# Designing a minibinder against a VapC toxin

The binder covers a largely helical surface, a mix of acidic and nonpolar side chains, on a VapC family toxin from a type II toxin-antitoxin system of Microbacteriaceae.

Target sequence: MARIVVDTSALTSILLGEPDAEQFEKALAESSGDALISAANLLEAMMVIESRNPATGIQDLRDVMSVFGIGVETVTSDIAELSFYAWKRFGRGRHPAALNFGDCFAYALSKQLNAPLLFKGKDFNQTDVASVLN

Starting binder, 85 residues: SALINFIRAFRKAMENGDDEPDKEELKEAYKELMEENPEAILKAIKKYLKRYKEENKNSEDASAFASVLSLLGDDDVFEEFFDED

The two are predicted to dock like this:
Amino acid sequence: MARIVVDTSALTSILLGEPDAEQFEKALAESSGDALISAANLLEAMMVIESRNPATGIQDLRDVMSVFGIGVETVTSDIAELSFYAWKRFGRGRHPAALNFGDCFAYALSKQLNAPLLFKGKDFNQTDVASVLN
Amino acid sequence: SALINFIRAFRKAMENGDDEPDKEELKEAYKELMEENPEAILKAIKKYLKRYKEENKNSEDASAFASVLSLLGDDDVFEEFFDED
Repeated sequence: MARIVVDTSALTSILLGEPDAEQFEKALAESSGDALISAANLLEAMMVIESRNPATGIQDLRDVMSVFGIGVETVTSDIAELSFYAWKRFGRGRHPAALNFGDCFAYALSKQLNAPLLFKGKDFNQTDVASVLN
Repeated sequence: SALINFIRAFRKAMENGDDEPDKEELKEAYKELMEENPEAILKAIKKYLKRYKEENKNSEDASAFASVLSLLGDDDVFEEFFDED
């Protein structure tokens, strides 16, 4: 049992039924309710899901978060500073990792909590965050 | 995914009560969930259902919830938490 931070990409993969969904579901179940998502990444996920499934998507998202006990962390000024550092060092146009706006919050929360990040594919592989799915 | 299908079927069954097509859909989704998922995911579902029951225990929906649980009743672990032994 270990705390993990959830990137938008992991959550949307579950809700949209993408090929990697089962890996993320298993990781969240194994976190035993210790998973956290930044409020910024939650909003990003909600926007993606509402756009793709306006009929039931948001309720599905809320229910999935309830099933796995995913908590939401507020965005503090300390997180904003860490997110800026993430962008400065790893941001799109500045580094091959090419972190976008949302990625920076996921990075920042993972570093602040010293907790591994659950993300799809190679999105953070060229950064120094720990990956849940190593 | 089996998880999403189950969640949607459960929500629909709770909203509509004793509607036979909703019960059939939930039954199929539950079968698929049980066949396709590791025990950790099933444990998460159990915790979710327990919280749902506690949040709705004084609700007029208790009968509908009991009806839905009867469709899932082969799981002794669920029976332990729902007082429907």

All structures and binding outcomes here come from computational prediction, and none is measured.

At the start, the binder's S1 hydrogen-bonds to target E25. On binder helix 1, L3 rests on target E25 and F68, and I7 on D63, V64 and V67. R8 forms a salt bridge with target D60, and R11 with D60 and D63. On binder helix 3, I41 meets target E25, A44 meets F68, Y48 lies against S66 and V67, and R51 hydrogen-bonds to the S66 backbone.

Each step edits the best design so far and is compared with it. Edited residues always belong to the binder.

## The faces of helices 1 and 3

Q: Step 1 makes L3→A/I7→T in helix 1 and A44→M in helix 3. What happens?

A: Predicted affinity decreases sharply. A3 keeps target F68 but loses E25, and T7 keeps only D63, giving up V64 and V67. M44 spreads over target A29, S32, V67 and F68, but the R11 bridge to D60 disappears. The added reach apparently cannot repay the nonpolar surface removed from helix 1.

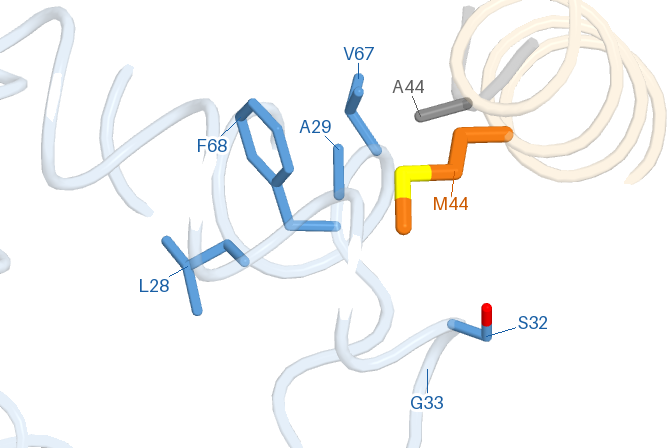
A44→M near target A29, S32, V67 and F68, with the old side chain gray, the new one orange and target residues blue. Each close-up shows one of several predicted models, with close polar atoms joined by dashes; the text goes by what most predictions agree on, which may be fewer bonds.

Q: How does I7→M/R8→M/A44→G fare in step 2?

A: It is far inferior by the score. The model cannot place it reliably, so there are no new contacts to read. Methionine cannot reproduce R8's salt bridge to target D60, and glycine removes the methyl group that meets F68 and tends to loosen helices. Either may contribute.

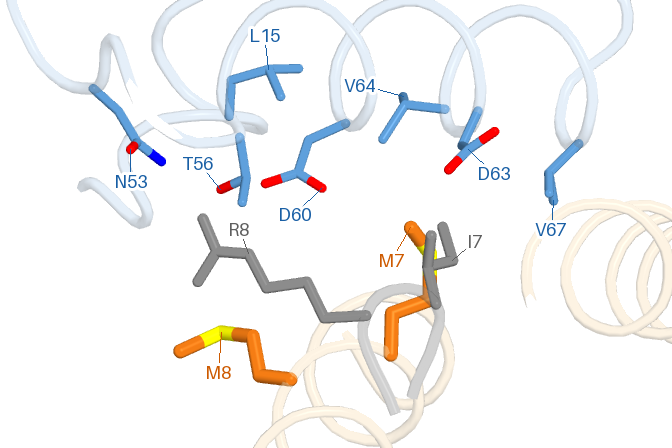
I7→M and R8→M near target D60, D63, V64 and V67.

Q: Step 3 combines I7→E with I45→L/R51→H on helix 3. What is the result?

A: A much weaker binder is expected, and its position is uncertain. Glutamate would bring negative charge beside target D63 and the valines that I7 covers. Histidine may be too short for R51's backbone bond, while I45 only grazes target V67 to begin with.

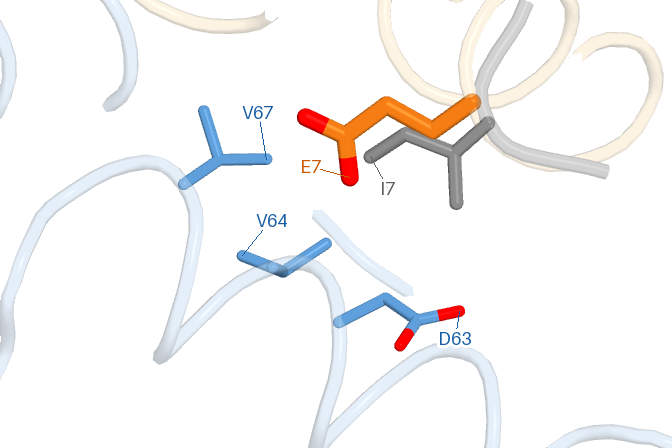
I7→E near target D63, V64 and V67, with the variant laid onto the earlier design's pose.

Q: What does R8→M/R11→A/Y48→L do in step 4?

A: Predicted affinity decreases, and the binder shifts. M8 lies against target L15 and D60, A11 against T56, and L48 against D63 and V67. The arginine salt bridges are gone, and L3 leaves target E25 and F68 as I4 moves onto them. Nonpolar contact seems a poor substitute for charge pairing here.

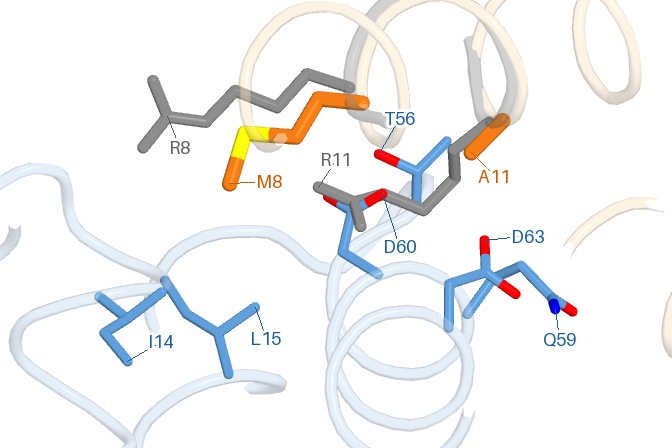
R8→M and R11→A near target L15, T56, D60 and D63, with the old binder laid onto the new pose.

Q: Step 5 tries L3→F/R8→N/R51→L. How does it compare?

A: By the score it is far inferior, with no dependable pose. Asparagine lacks the charge to pair with target D60, and the leucine side chain cannot hydrogen-bond to S66. The effect of a ring near target F68 cannot be separated from these losses.

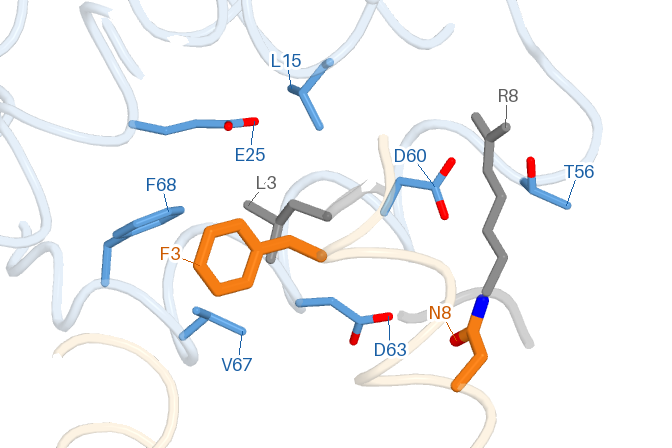
L3→F and R8→N near target E25, D60 and F68.

## The loops and helix 3

Q: Step 6 edits two loop positions and helix 3 with S1→T/N37→R/R51→P. What follows?

A: Predicted affinity decreases steeply. T1 keeps the hydrogen bond to target E25, while R37 finds no lasting partner where N37 brushed E25. P51 gives up the bond to target S66. Proline also disrupts helices, making it a plausible but unproven cause.

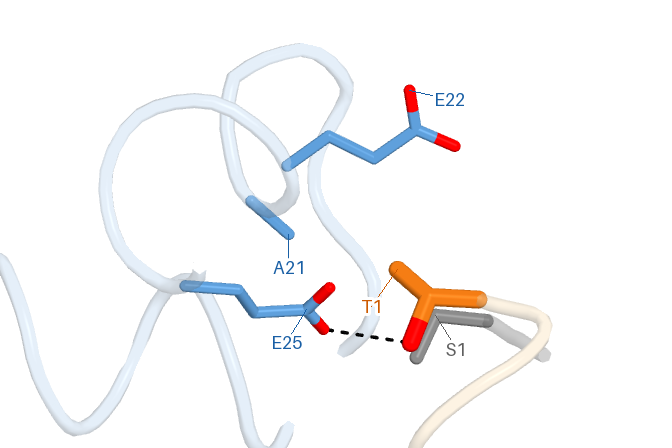
S1→T near target A21, E22 and E25.

Q: In step 7, what comes of I7→M together with A40→L/I41→L on helix 3?

A: The design is expected to be a weaker binder. In a shifted pose, M7 trades target V67 for D60, L40 reaches E25 and F68, and L41 loses steady contact. A44 leaves target F68, and Y48 leaves S66 and V67 to hydrogen-bond with D63. The extra bulk at position 40 may push helix 3 out of place.

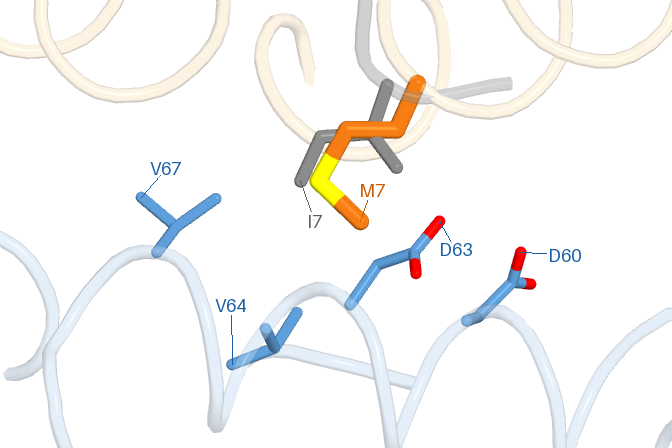
I7→M near target D60, D63, V64 and V67.

Q: Step 8 stays within helix 3, with A44→E/Y48→F/R51→I. What is predicted?

A: A far weaker binder is predicted, with no trustworthy placement. E44 would put a charge against nonpolar target F68. F48 drops the tyrosine hydroxyl near target S66, and I51 cannot make arginine's bond to that residue's backbone.

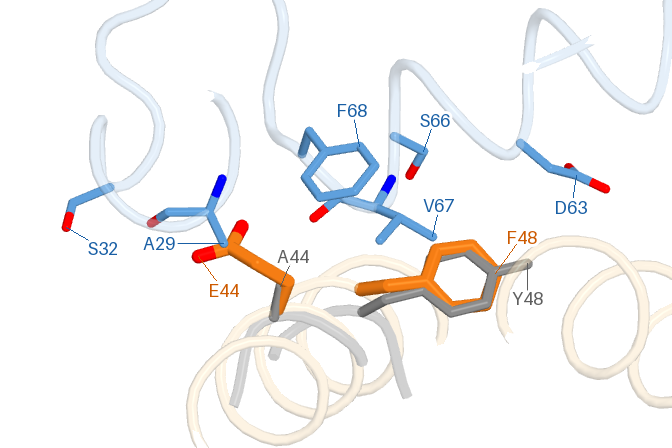
A44→E and Y48→F near target S66, V67 and F68.

Q: What is the effect of L3→A/N37→L/R51→T in step 9?

A: Predicted affinity decreases greatly. A3 loses target F68 and only skims E25, while L37 and T51 hold no steady contact. I7 also loses target V64, and R11 its bridge to D60. I4 gains target I14 and V64, evidently too little to compensate.

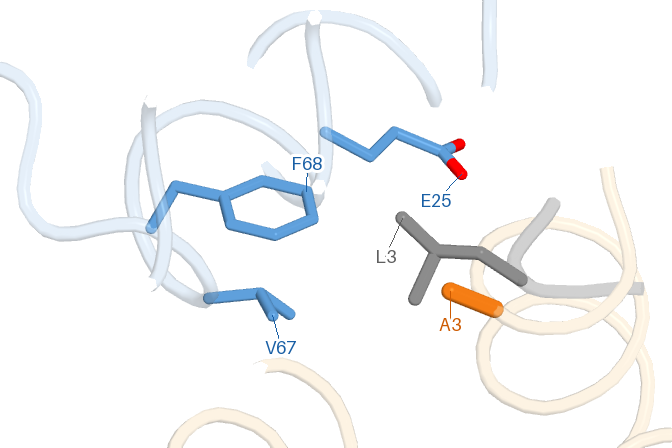
L3→A near target E25, V67 and F68.

Q: Step 10 brings A40→S/I45→V/Y48→W to helix 3. How does it fare?

A: It is superior by the score and becomes the best design so far, carrying all three edits forward. W48 keeps tyrosine's packing on target S66 and V67 and adds a hydrogen bond to S66. S40 and V45 remain at the fringe. Tryptophan, a broad ring with an NH donor, is the likeliest contributor, though it is not tested alone.

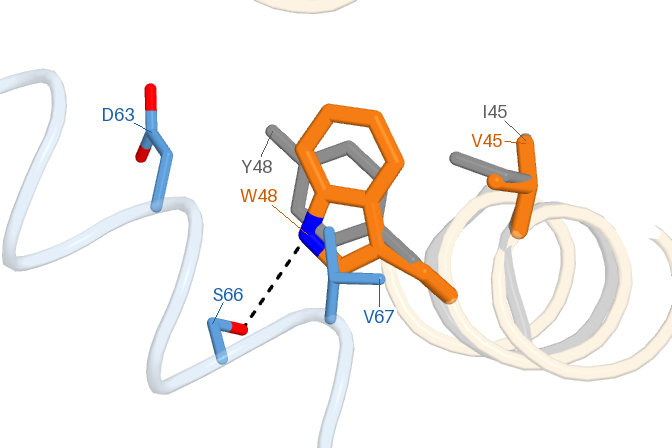
Y48→W and I45→V near target D63, S66 and V67.

Q: Step 11 makes S40→A/I41→V/A44→S on the same helix. What happens?

A: Predicted affinity is essentially unchanged, and the edits are not kept. A40 stays peripheral. V41 holds target E25 but loses F68, which I41 reaches in the best design so far. S44 meets target F68 as alanine does, suggesting that another small side chain fits.

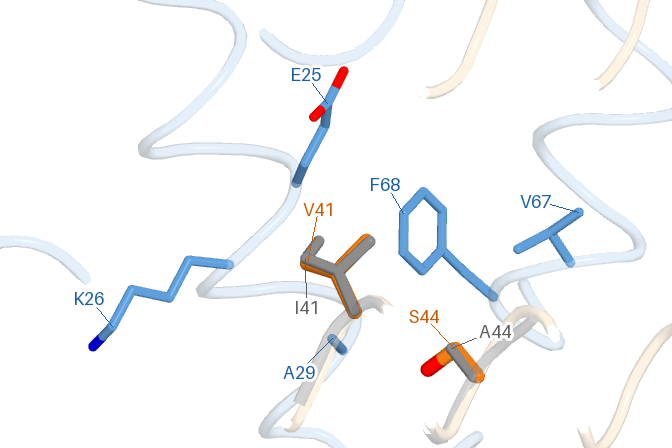
I41→V and A44→S near target E25, A29 and F68.

Q: Step 12 combines E32→Q in helix 2, N37→R in the following loop and L69→Q in helix 4. What is the result?

A: Predicted affinity increases, and all three edits join the best design so far. R37 now forms salt bridges with target E22 and E25. The binder's P38 also gains target E22, I4 gains L15, and W48 gains D63. Neither glutamine makes steady contact, so charge pairing is the natural inference. The same arginine finds no partner in step 6, however, so its role seems to depend on context.

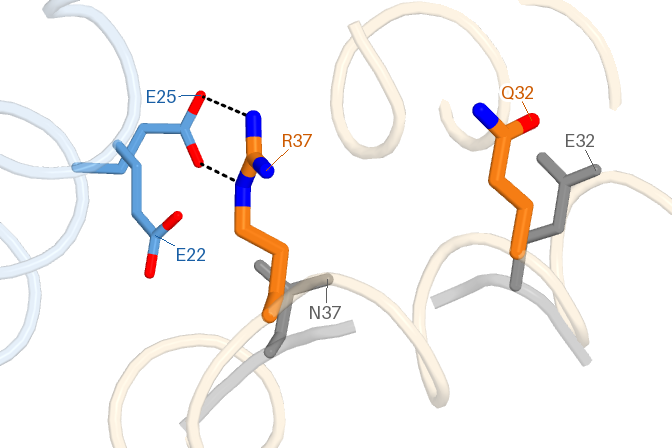
N37→R and E32→Q, shown with target E22 and E25.

## Around the target's carboxylates and valines

Q: Step 13 places L3→M/R8→K/R11→Y on helix 1. How does it compare?

A: A much weaker binder is expected. M3 leaves target E25 and lies on V64, V67 and F68. K8 still bridges to target D60 and hydrogen-bonds to T56, but Y11 merely grazes D63. Losing R11's salt bridges probably matters, as tyrosine has no charge to offer the aspartates.

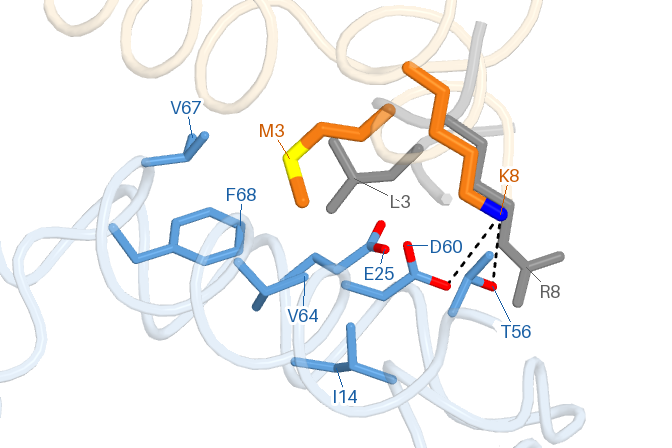
L3→M and R8→K near target E25, T56, D60, V64 and F68.

Q: What does L3→Q/I41→V/A44→F do in step 14?

A: The variant is far inferior by the score and cannot be positioned with confidence. Glutamine makes a contact with target F68 polar, and phenylalanine may crowd the space that A44 fills. I41→V is a less likely cause, given step 11.

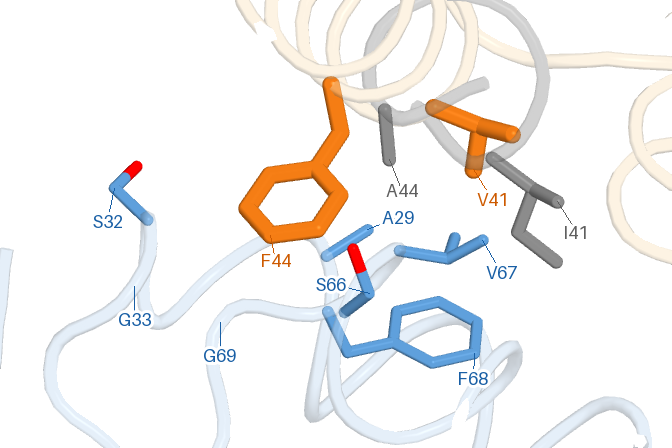
A44→F and I41→V near target A29, S32, V67 and F68.

Q: Step 15 tries R8→H/P38→R/A44→I, with position 38 in the loop before helix 3. What follows?

A: Predicted affinity decreases. H8 keeps a hydrogen bond to target D60 but no salt bridge, and R11 loses its D60 bridge too. I44 trades target F68 for A29 and V67. R38 bridges to target E25 and bonds to the E22 backbone, yet these gains seem not to cover the losses.

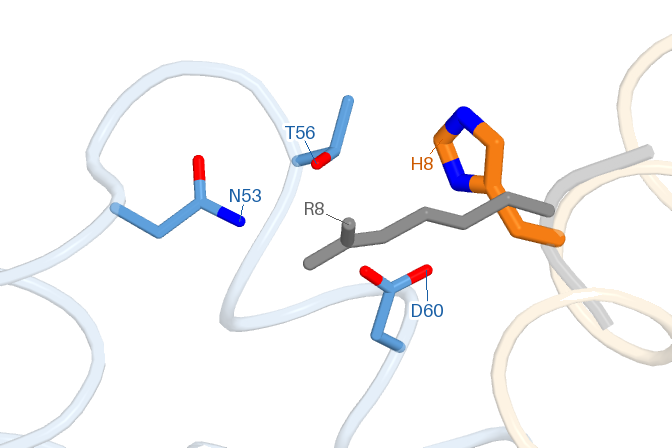
R8→H near target N53, T56 and D60.

Q: Step 16 pairs I7→L with I41→V/L42→K on helix 3. What is predicted?

A: This design is expected to be a stronger binder, and its three edits are carried forward. L7 keeps target D63 and V64 but releases V67, V41 keeps E25 but releases K26, and K42 has no steady contact. R8 gains a hydrogen bond to target T56 and P38 reaches K26, while W48 loses D63. These mixed changes do not clearly explain the gain.

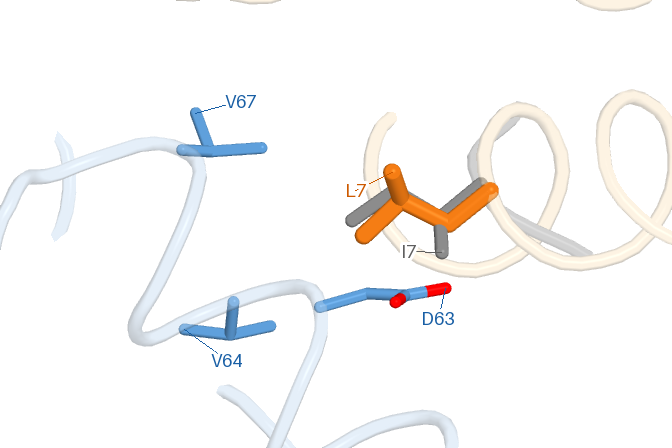
I7→L near target D63, V64 and V67.

Q: What comes of L3→E/R11→K/R37→K in step 17?

A: Predicted affinity decreases sharply. E3 loses leucine's packing and sits close to the like charge of target E25. K11 bridges only to target D63, and K37 only to E25. Arginine's broad charged group seems better able to span neighboring carboxylates, though repulsion at position 3 may also contribute.

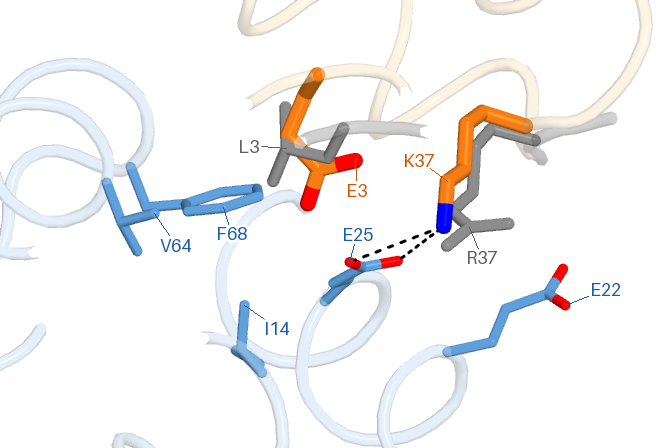
L3→E and R37→K near target E22, E25 and F68.

## The whole interface

The best design overall is that of step 16, which accumulates the edits of steps 10, 12 and 16. It is far superior to the start by the score, and its interface is predicted with confidence.

Final sequence: SALINFLRAFRKAMENGDDEPDKEELKEAYKQLMEERPESVKKAVKKWLKRYKEENKNSEDASAFASVQSLLGDDDVFEEFFDED

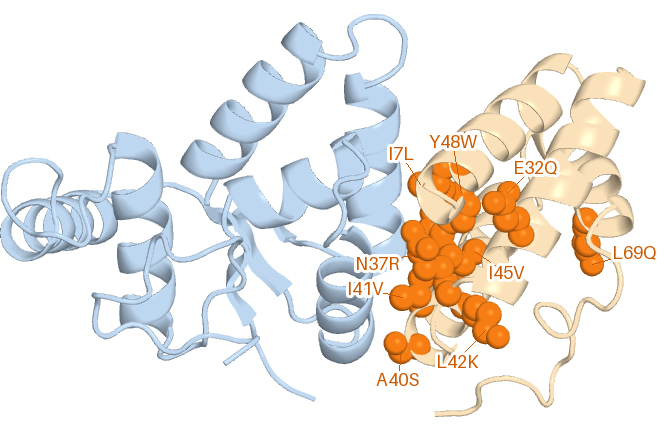
The final complex, with the target pale blue, the binder pale orange and side chains that differ from the start as orange spheres.

Because edits come in groups, individual preferences remain inferences. The predictions favor arginine facing the target's acidic patches: binder R8 and R11 at D60 and D63, and R37 at E22 and E25. They favor leucine at binder position 3 against target E25 and F68, and leucine or isoleucine at 7 against D63 and V64.

On helix 3, they favor valine or isoleucine at 41 near target E25, a small alanine or serine at 44 against F68, tryptophan at 48 over S66 and V67, and arginine at 51 to reach the S66 backbone.

They disfavor glutamate at binder positions 3, 7 and 44, large side chains or glycine at 44, and replacing L3, R8, R11 or R51, each of which is changed only in designs predicted to bind more weakly.